Substitutions in a minibinder against a lipoprotein

Target lipoprotein sequence, possibly a single domain: MSDLISDGKTKVVWVASLSSQSSPPAAELNAGADVTPRVTPDGLKVDPDTASVDTNSLASRFDTAEPGRVKVDIEVTCKRGTTPQEDLPWRTFTYGTHGCLAVRRGVDYEVPFAAGQEVEVYPVACGEPASAPPAANEVSKFTSKMMLTQAPQTRAVVA

Starting minibinder sequence, 85 residues: SELERREYEAALAEAEESAKEVVRRRLAFKELIKDKSPEERAKDLKLFLKAIKINAIGMLRNMPGYREEVTDRLLRKVEELLAQQ

Folding the sequences together gives this model.
């Protein structure tokens, strides 16, 4: 068995496209490239950052704001493998590769995607992977920074 | 052309190894839907195979000269492995 993301309840899958990003079919997700065993325990970073839009007025003594544009910083740090199957993330996350990163949380990793489960869908394009400096007694790693190509579906429901 | 041949053969080998892993995950899901009707299970399998094809085409975009052949080989291997179950 490969290493798992920290609590064993996160599953990370790469798919080239989804017929629905808000209601992704279980069959499509289960056909994807399951990179979970290769993602380091702290290697999945999804950091949303929402800008503020001022709504202040002369009629109010309080500053007010509405949420504005959302930027999501997405990075996936993966272990390099010694076989092509184990090295699938390195071979997949190349510069300019488009697809969807699907993340399911709070369900045991070994459970397949099934209707009713919540999933996060990030349509992305991959940047140039960055290899981590070598460290004694550690597996080689790289980080892929992924750029959103469409609005994410952070509360999608598997169909 | 020798470089192209080696790249093609490597892509075929990768497709066959990928088929084994995809089938393993498919069999785990098959247990979860065993109580569904035969029609629902057939529809699910059709979607699964279509998704394998779409994913292969997307992952092989850097190999345009033989992408279709490698995709067909992957699908054939997936179907072979599923039939052995």
């Amino acid at each position: 068995m490969s290493d798992l993301i920290s609590d064993g309840k996160t599953k990370v899958v790469w798919v080239a496209s989804l017929s629905s990003q808000s209601s992704p079919p279980a069959a499509e997700l289960n056909a994807g490239a399951d990179v979970t065993p290769r993602v380091t325990p702290d290697g999945l970073k999804v950091d949303p950052d929402t800008a503020s839009v001022d709504t202040n007025s002369l009629a109010s003594r309080f500053d007010t704001a509405e949420p504005g544009r959302v930027k999501v910083d997405i990075e996936v740090t993966c272990k390099r493998g010694t076989t092509p199957q184990e090295d699938l993330p390195w071979r997949t996350f190349t510069y300019g590769t488009h697809g969807c990163l699907a993340v399911r949380r709070g369900v045991d990793y070994e459970v397949p995607f099934a209707a009713g489960q919540e999933v996060e869908v990030y349509p992305v394009a991959c940047g140039e992977p960055a290899s981590a400096p070598p460290a004694a007694n550690e597996v080689s790693k790289f980080t892929s920074k992924m750029m959103l190509t469409q609005a994410p579906q952070t509360r999608a429901v598997v169909a | 052309s020798e470089l192209e041949r080696r790249e093609y053969e490597a892509a075929l080998a990768e497709a066959e190894e990928s088929a084994k892993e995809v089938v393993r995950r498919r069999l785990a899901f098959k247990e979860l839907i065993k109580d569904k009707s035969p029609e629902e299970r057939a529809k699910d399998l059709k979607l699964f195979l279509k998704a394998i094809k779409i994913n292969a085409i997307g992952m092989l975009r850097n190999m345009p000269g033989y992408r279709e052949e490698v995709t067909d080989r992957l699908l054939r291997k997936v179907e072979e492995l599923l039939a052995q179950q």

The site centred on a short target helix containing E28, N30 and A31, with its neighbouring loops, and extended to a second helix containing R91. In the binder's first helix, R25 hydrogen-bonded to the backbone of target G32, F29 and L32 lay against target P112, and E14 formed a salt bridge with target R91. In its second helix, F48, A51, I52 and M59 lined the target stretch from E28 to A33, while N55 and R61 bonded to target backbone.

Nothing here was measured: the structures were predicted, and each change in binding reflects a model's assessment of that variant's interface. Residues belong to the binder unless marked as the target's.

F48Y+N55E underperformed the starting design in silico by a wide margin. F48 had rested on target N30 and A31, and N55 had hydrogen-bonded to the backbone of target A16 and A31. The variant could not be placed reliably on the target. Tyrosine adds a hydroxyl that may have lacked room, and glutamate replaces an amide with a charged group that cannot donate hydrogen bonds. Either could have been responsible, and the starting sequence remained the working design.

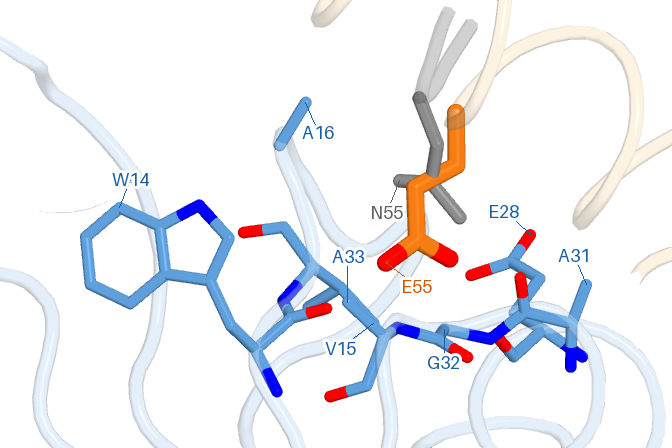
N55E overlaid on the earlier pose, with the old side chain gray, the new one orange, and target W14, V15, A16, E28, A31, G32 and A33 blue. Throughout, dashed lines are the polar contacts of just the one model drawn; a bond that most other predictions lack is treated as absent in the text.

F48L+R61L also fell far short of the working design in silico. No dependable binding mode emerged. Leucine offers less surface than phenylalanine to target N30 and A31, and it cannot reproduce the hydrogen bond from R61 to the backbone of target Y95. The two effects could not be separated, and neither substitution was kept.

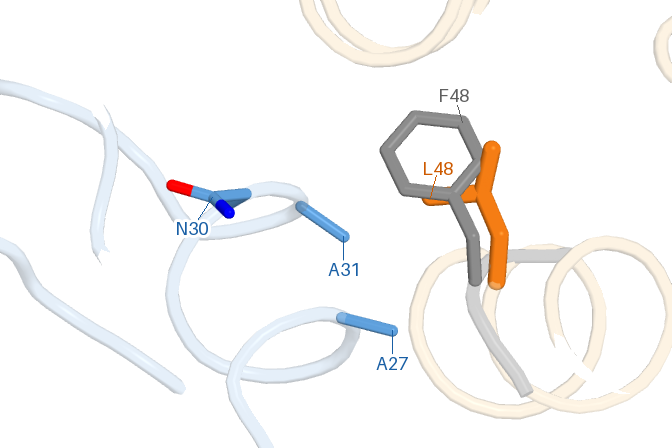
F48L beside target A27, N30 and A31.

F29E underperformed severely in silico. The F29 ring had sat against target A26, P112, F113 and A114, whereas the glutamate variant had no trustworthy placement. A carboxylate is costly to strip of water, and this largely nonpolar patch probably offered little in return.

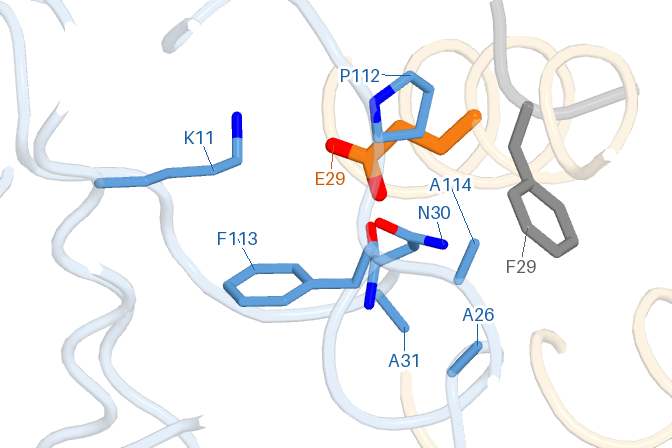
F29E overlaid on the earlier pose, near target A26, P112, F113 and A114.

F29K likewise underperformed heavily in silico, again leaving the complex uncertain. Since both charges fared badly, the likelier problem was the loss of a hydrophobic ring against the patch around target P112. F29 was retained.

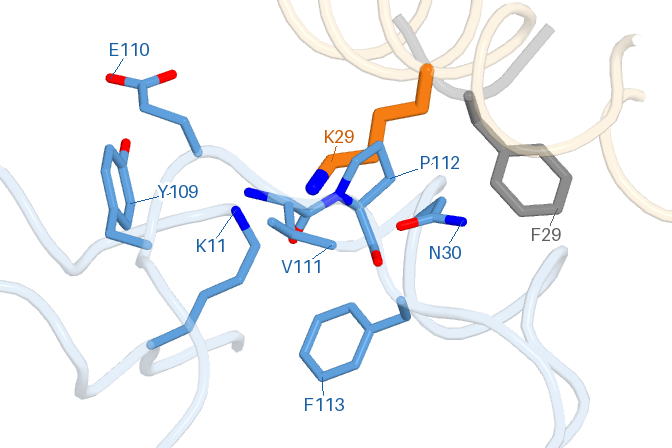
F29K overlaid on the earlier pose, near target K11, N30, P112 and F113.

With A51Y+M59Q, the binder performed far below the working design in silico. A51 had fitted against target E28 and M59 against target A33, but the prediction was too uncertain to assign new contacts. Tyrosine may have been too large for the space alanine occupied, or glutamine may have suited the methionine's nonpolar contact poorly. Both were dropped.

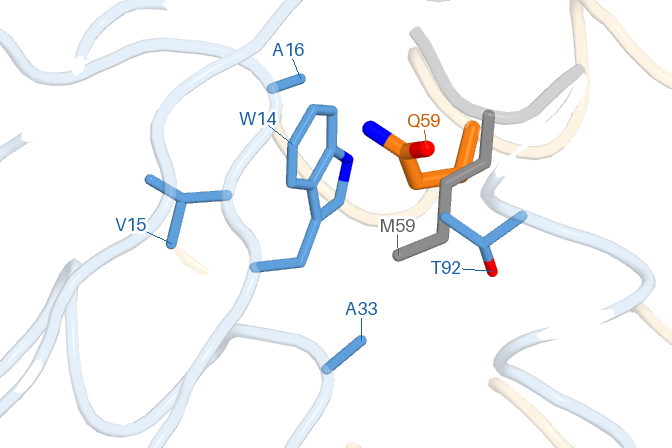
M59Q overlaid on the earlier pose, among target W14, V15, A16, A33 and T92.

G58Y outperformed the working design in silico by a large margin. Glycine had only grazed target A16, whereas tyrosine packed against it. Elsewhere, R25 gained a hydrogen bond to the backbone of target N30, F29 shifted from target A26 and P112 to A27, and E14 lost its packing against target P84. A side chain at position 58 probably filled vacant space, and replacing a flexible glycine may also have steadied the helix. This variant became the working design.

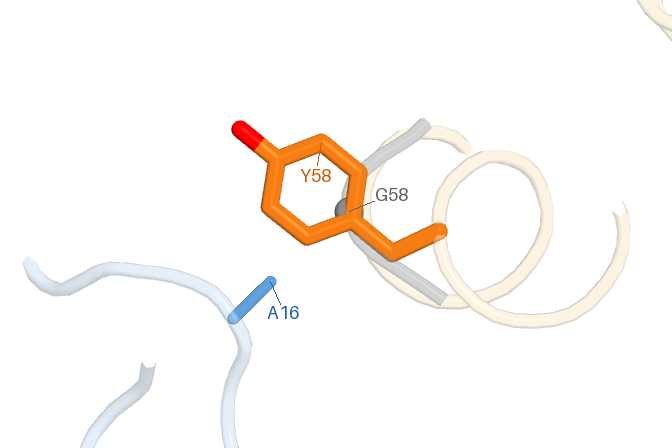
G58Y beside target A16.

R25A, made on that background, underperformed sharply in silico. Arginine had hydrogen-bonded to the backbone of target N30 and G32, and without it the binder had no reliable position. A guanidinium group can donate to several exposed carbonyls near the end of a helix, which a methyl group cannot do.

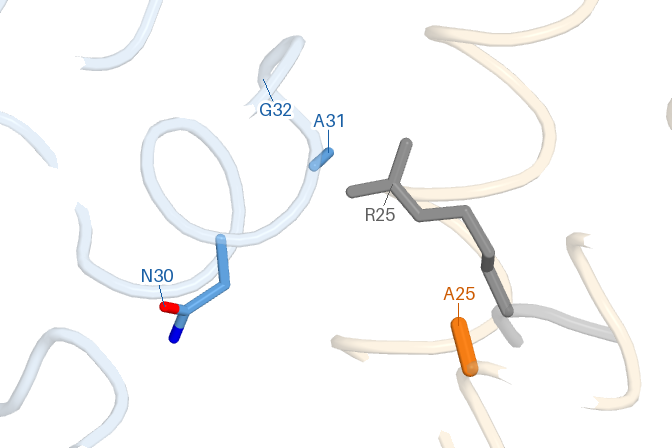
R25A with target N30, A31 and G32.

R25L also underperformed greatly in silico and gave no credible complex. Leucine supplies more bulk than alanine but still has no side-chain donor for target N30 and G32. Together, the two variants suggested that this position depended on arginine's reach and polar tip, and R25 stayed.

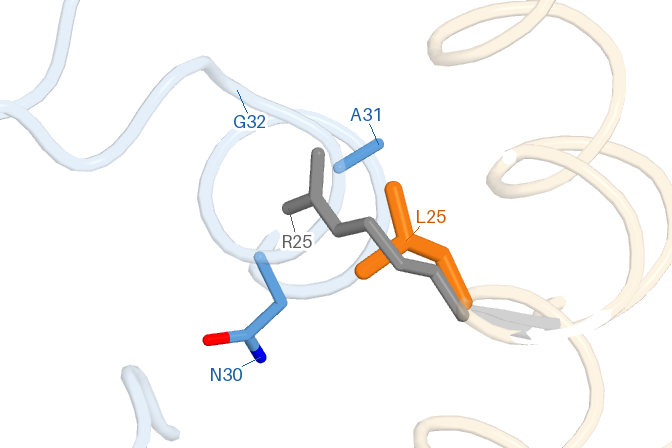
R25L overlaid on the earlier pose, next to target N30, A31 and G32.

I52A outperformed the working design in silico. Both isoleucine and alanine made only glancing contact with target A31, so the local contacts did not explain the gain. Farther away, E14 picked up packing against target P84 and Q85 and a hydrogen bond to the latter, while R25 lost its bond to target N30 and F29 its contact with target A27. The smaller, helix-favoring residue may have let the binder settle differently. I52A was carried forward alongside G58Y.

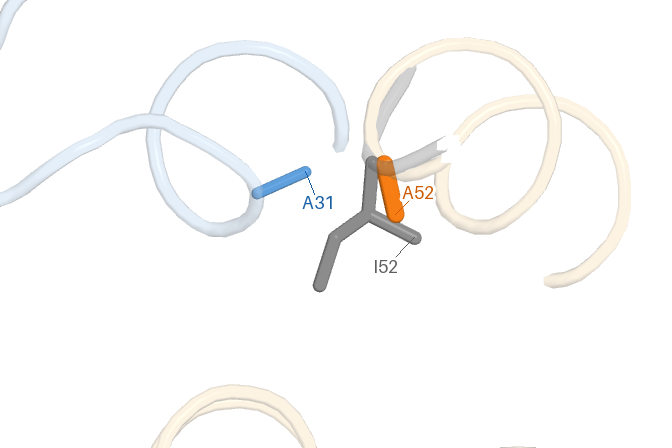
I52A beside target A31.

E21D underperformed the updated working design in silico. Glutamate had made no consistent contact with the target, and aspartate only brushed target Q85. E14 lost its contacts with target P84 and Q85, although R25 gained backbone bonds to target N30 and A31. Aspartate is less favorable in a helix than glutamate and may have disturbed this part of the first helix. E21 was kept.

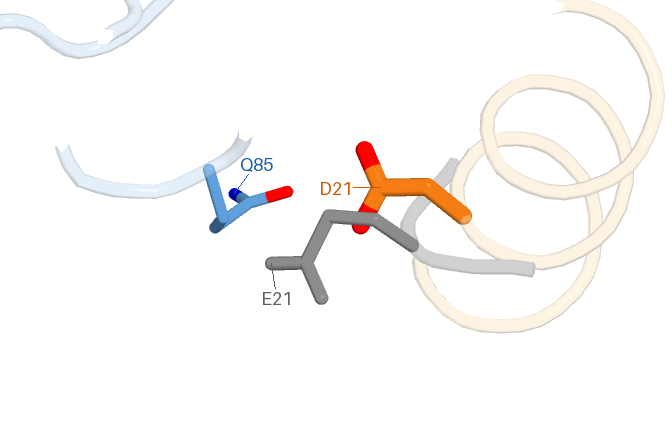
E21D near target Q85, with the earlier binder overlaid on the new pose.

M59A performed about level with the working design in silico. Methionine's packing against target A33 and L88 disappeared, while the hydrogen bond from the backbone of position 59 to target R91 survived. R25 gained bonds to target N30 and A31, and E17 and F29 lost some packing. The methionine side chain therefore seemed dispensable, but the working design was left unchanged.

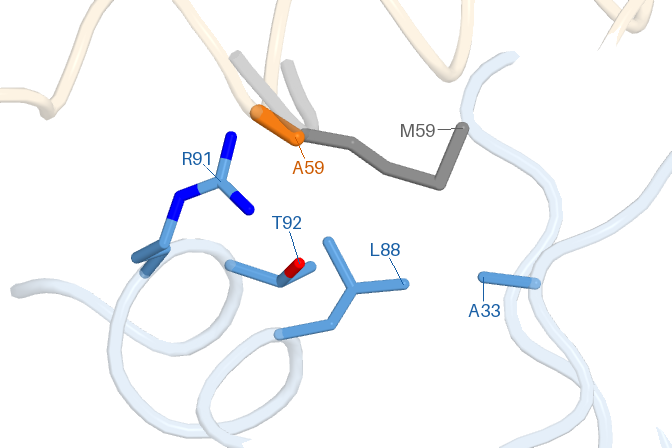
M59A among target A33, L88, R91 and T92.

With Y58L, the binder underperformed in silico. In the working design, tyrosine lay against target W14, A16 and T97, and leucine kept only the contact with T97. E14 and E17 also lost their packing against target Q85. A shorter, branched, purely nonpolar side chain apparently could not span this part of the site, and it was not adopted.

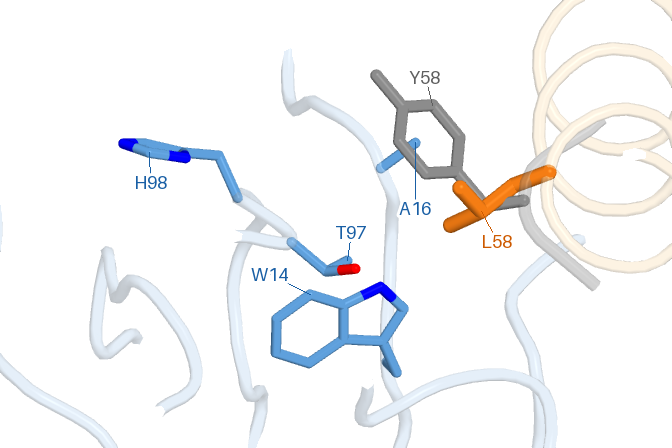
Y58L with target W14, A16, T97 and H98.

Y58Q+M59A outperformed the working design in silico. Glutamine preserved the packing against target A16 and T97 and formed hydrogen bonds to target W14 and the backbone of target H98. A59 made only light contact with target L88, R91 and T92. Elsewhere, E14 exchanged packing against target Q85 for target R91, and R25 added backbone bonds to target N30 and A31.

Because M59A alone had changed little, the comparison pointed to Q58, at least with alanine beside it. Its amide can both donate and accept hydrogen bonds, which probably suited the polar groups on these target strands better than packing alone did. Both substitutions entered the working design.

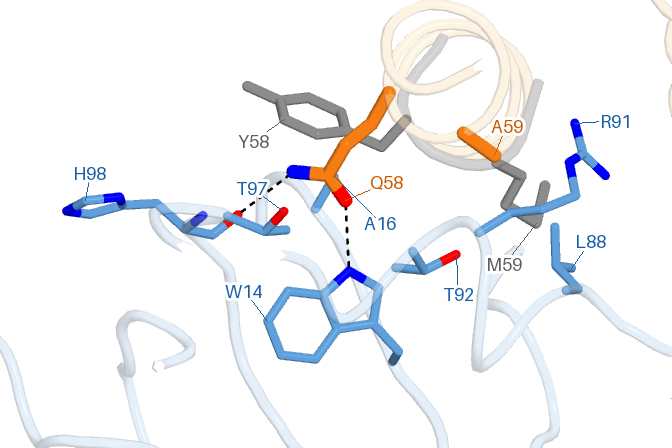
Y58Q+M59A with target W14, A16, L88, R91, T92, T97 and H98.

F48T underperformed drastically in silico. Phenylalanine had covered target A27, N30 and A31, and the threonine variant could not be positioned with any certainty. Threonine is small, polar and a relatively poor helix former, so it probably could not replace the ring's broad contact with the target helix. This single substitution showed a sensitivity at position 48 that the earlier paired changes had left open. F48 stayed.

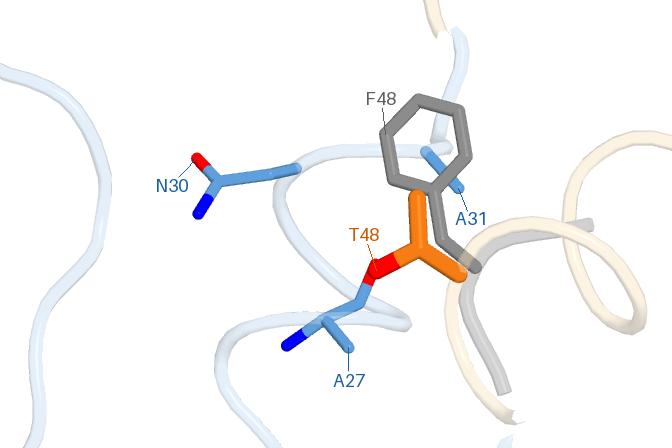
F48T overlaid on the earlier pose, beside target A27, N30 and A31.

A51H+L60E fell well below the working design in silico, a large loss. Histidine still lay against target E28, and E60 formed a salt bridge with target R91, which leucine had scarcely reached. F29 and L47 also gained packing. However, R25 lost its backbone bonds to target N30 and A31, and E14 no longer packed against target R91. Extra bulk at position 51 may have shifted the binder, or E60 may have competed with E14 for the same arginine. Neither substitution was tested alone, and neither was kept.

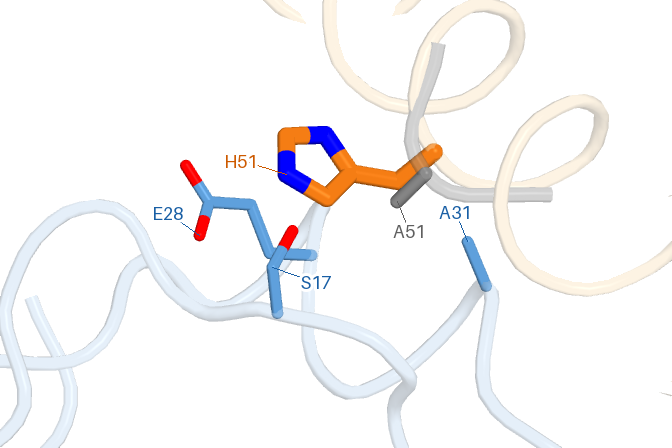
A51H near target S17, E28 and A31.

I54H roughly matched the working design in silico. Isoleucine had leaned on target S17, and histidine contacted the adjacent target A16 instead. S18 gained a hydrogen bond to target Q85 and M63 gained packing against target R91, without a clear benefit. The position seemed able to accommodate either side chain along this loop, and I54 was retained.

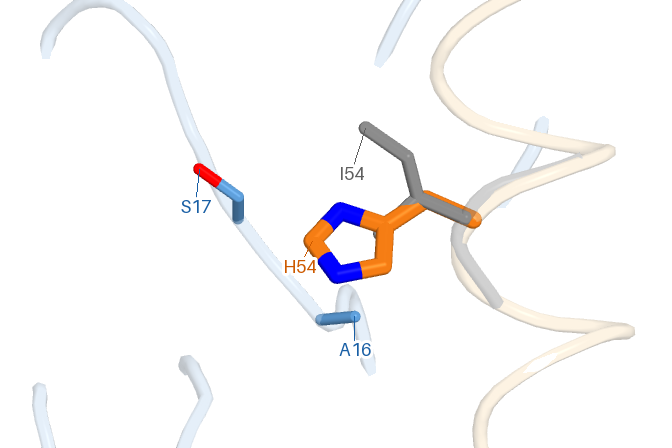
I54H beside target A16 and S17.

The best design overall was the one produced by Y58Q+M59A. It differed from the starting sequence by I52A+G58Q+M59A, far outperformed it in silico, and had a confidently predicted interface.

Final minibinder sequence: SELERREYEAALAEAEESAKEVVRRRLAFKELIKDKSPEERAKDLKLFLKAAKINAIQALRNMPGYREEVTDRLLRKVEELLAQQ

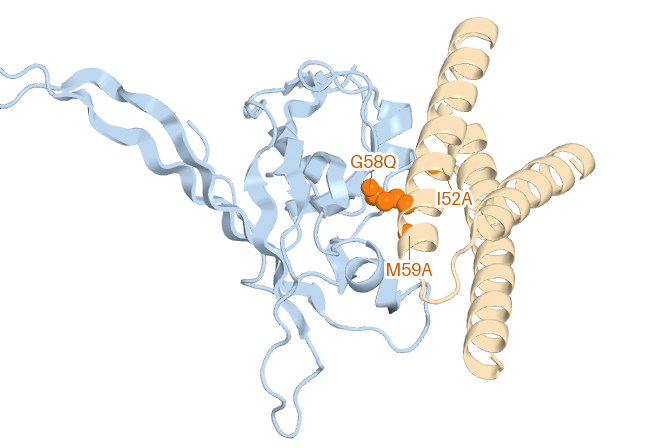
The whole final complex, with the target pale blue, the binder pale orange, and the side chains of I52A, G58Q and M59A as orange spheres.

For this target, the predictions favored a binder that combined aromatic packing on the short target helix with hydrogen bonds to exposed backbone. F29 and F48 supplied the rings against target A27 and N30, and R25 supplied a long donor reaching the backbone of target N30, A31 and G32. Every single substitution at those three positions caused a large predicted loss. At position 58, glutamine was favored, alongside A59, for packing against target A16 and T97 while bonding to target W14 and H98. Tyrosine came next, having outperformed both leucine and glycine.

Alanine was preferred to isoleucine at position 52 and sufficed at 59, while 54 accepted isoleucine or histidine. The modelled interface also included N55 bonding to the backbone of target W14 and A16, N62 bonding to target R91 and T94, E14 pairing with target R91, and L32 resting on target P112, although none of these was varied alone.

The predictions argued against a charge at position 29, a shorter nonpolar residue at 25, threonine at 48 and aspartate at 21. More tentatively, since the evidence came from paired substitutions, they also disfavored bulk at 51 and an acid at 55.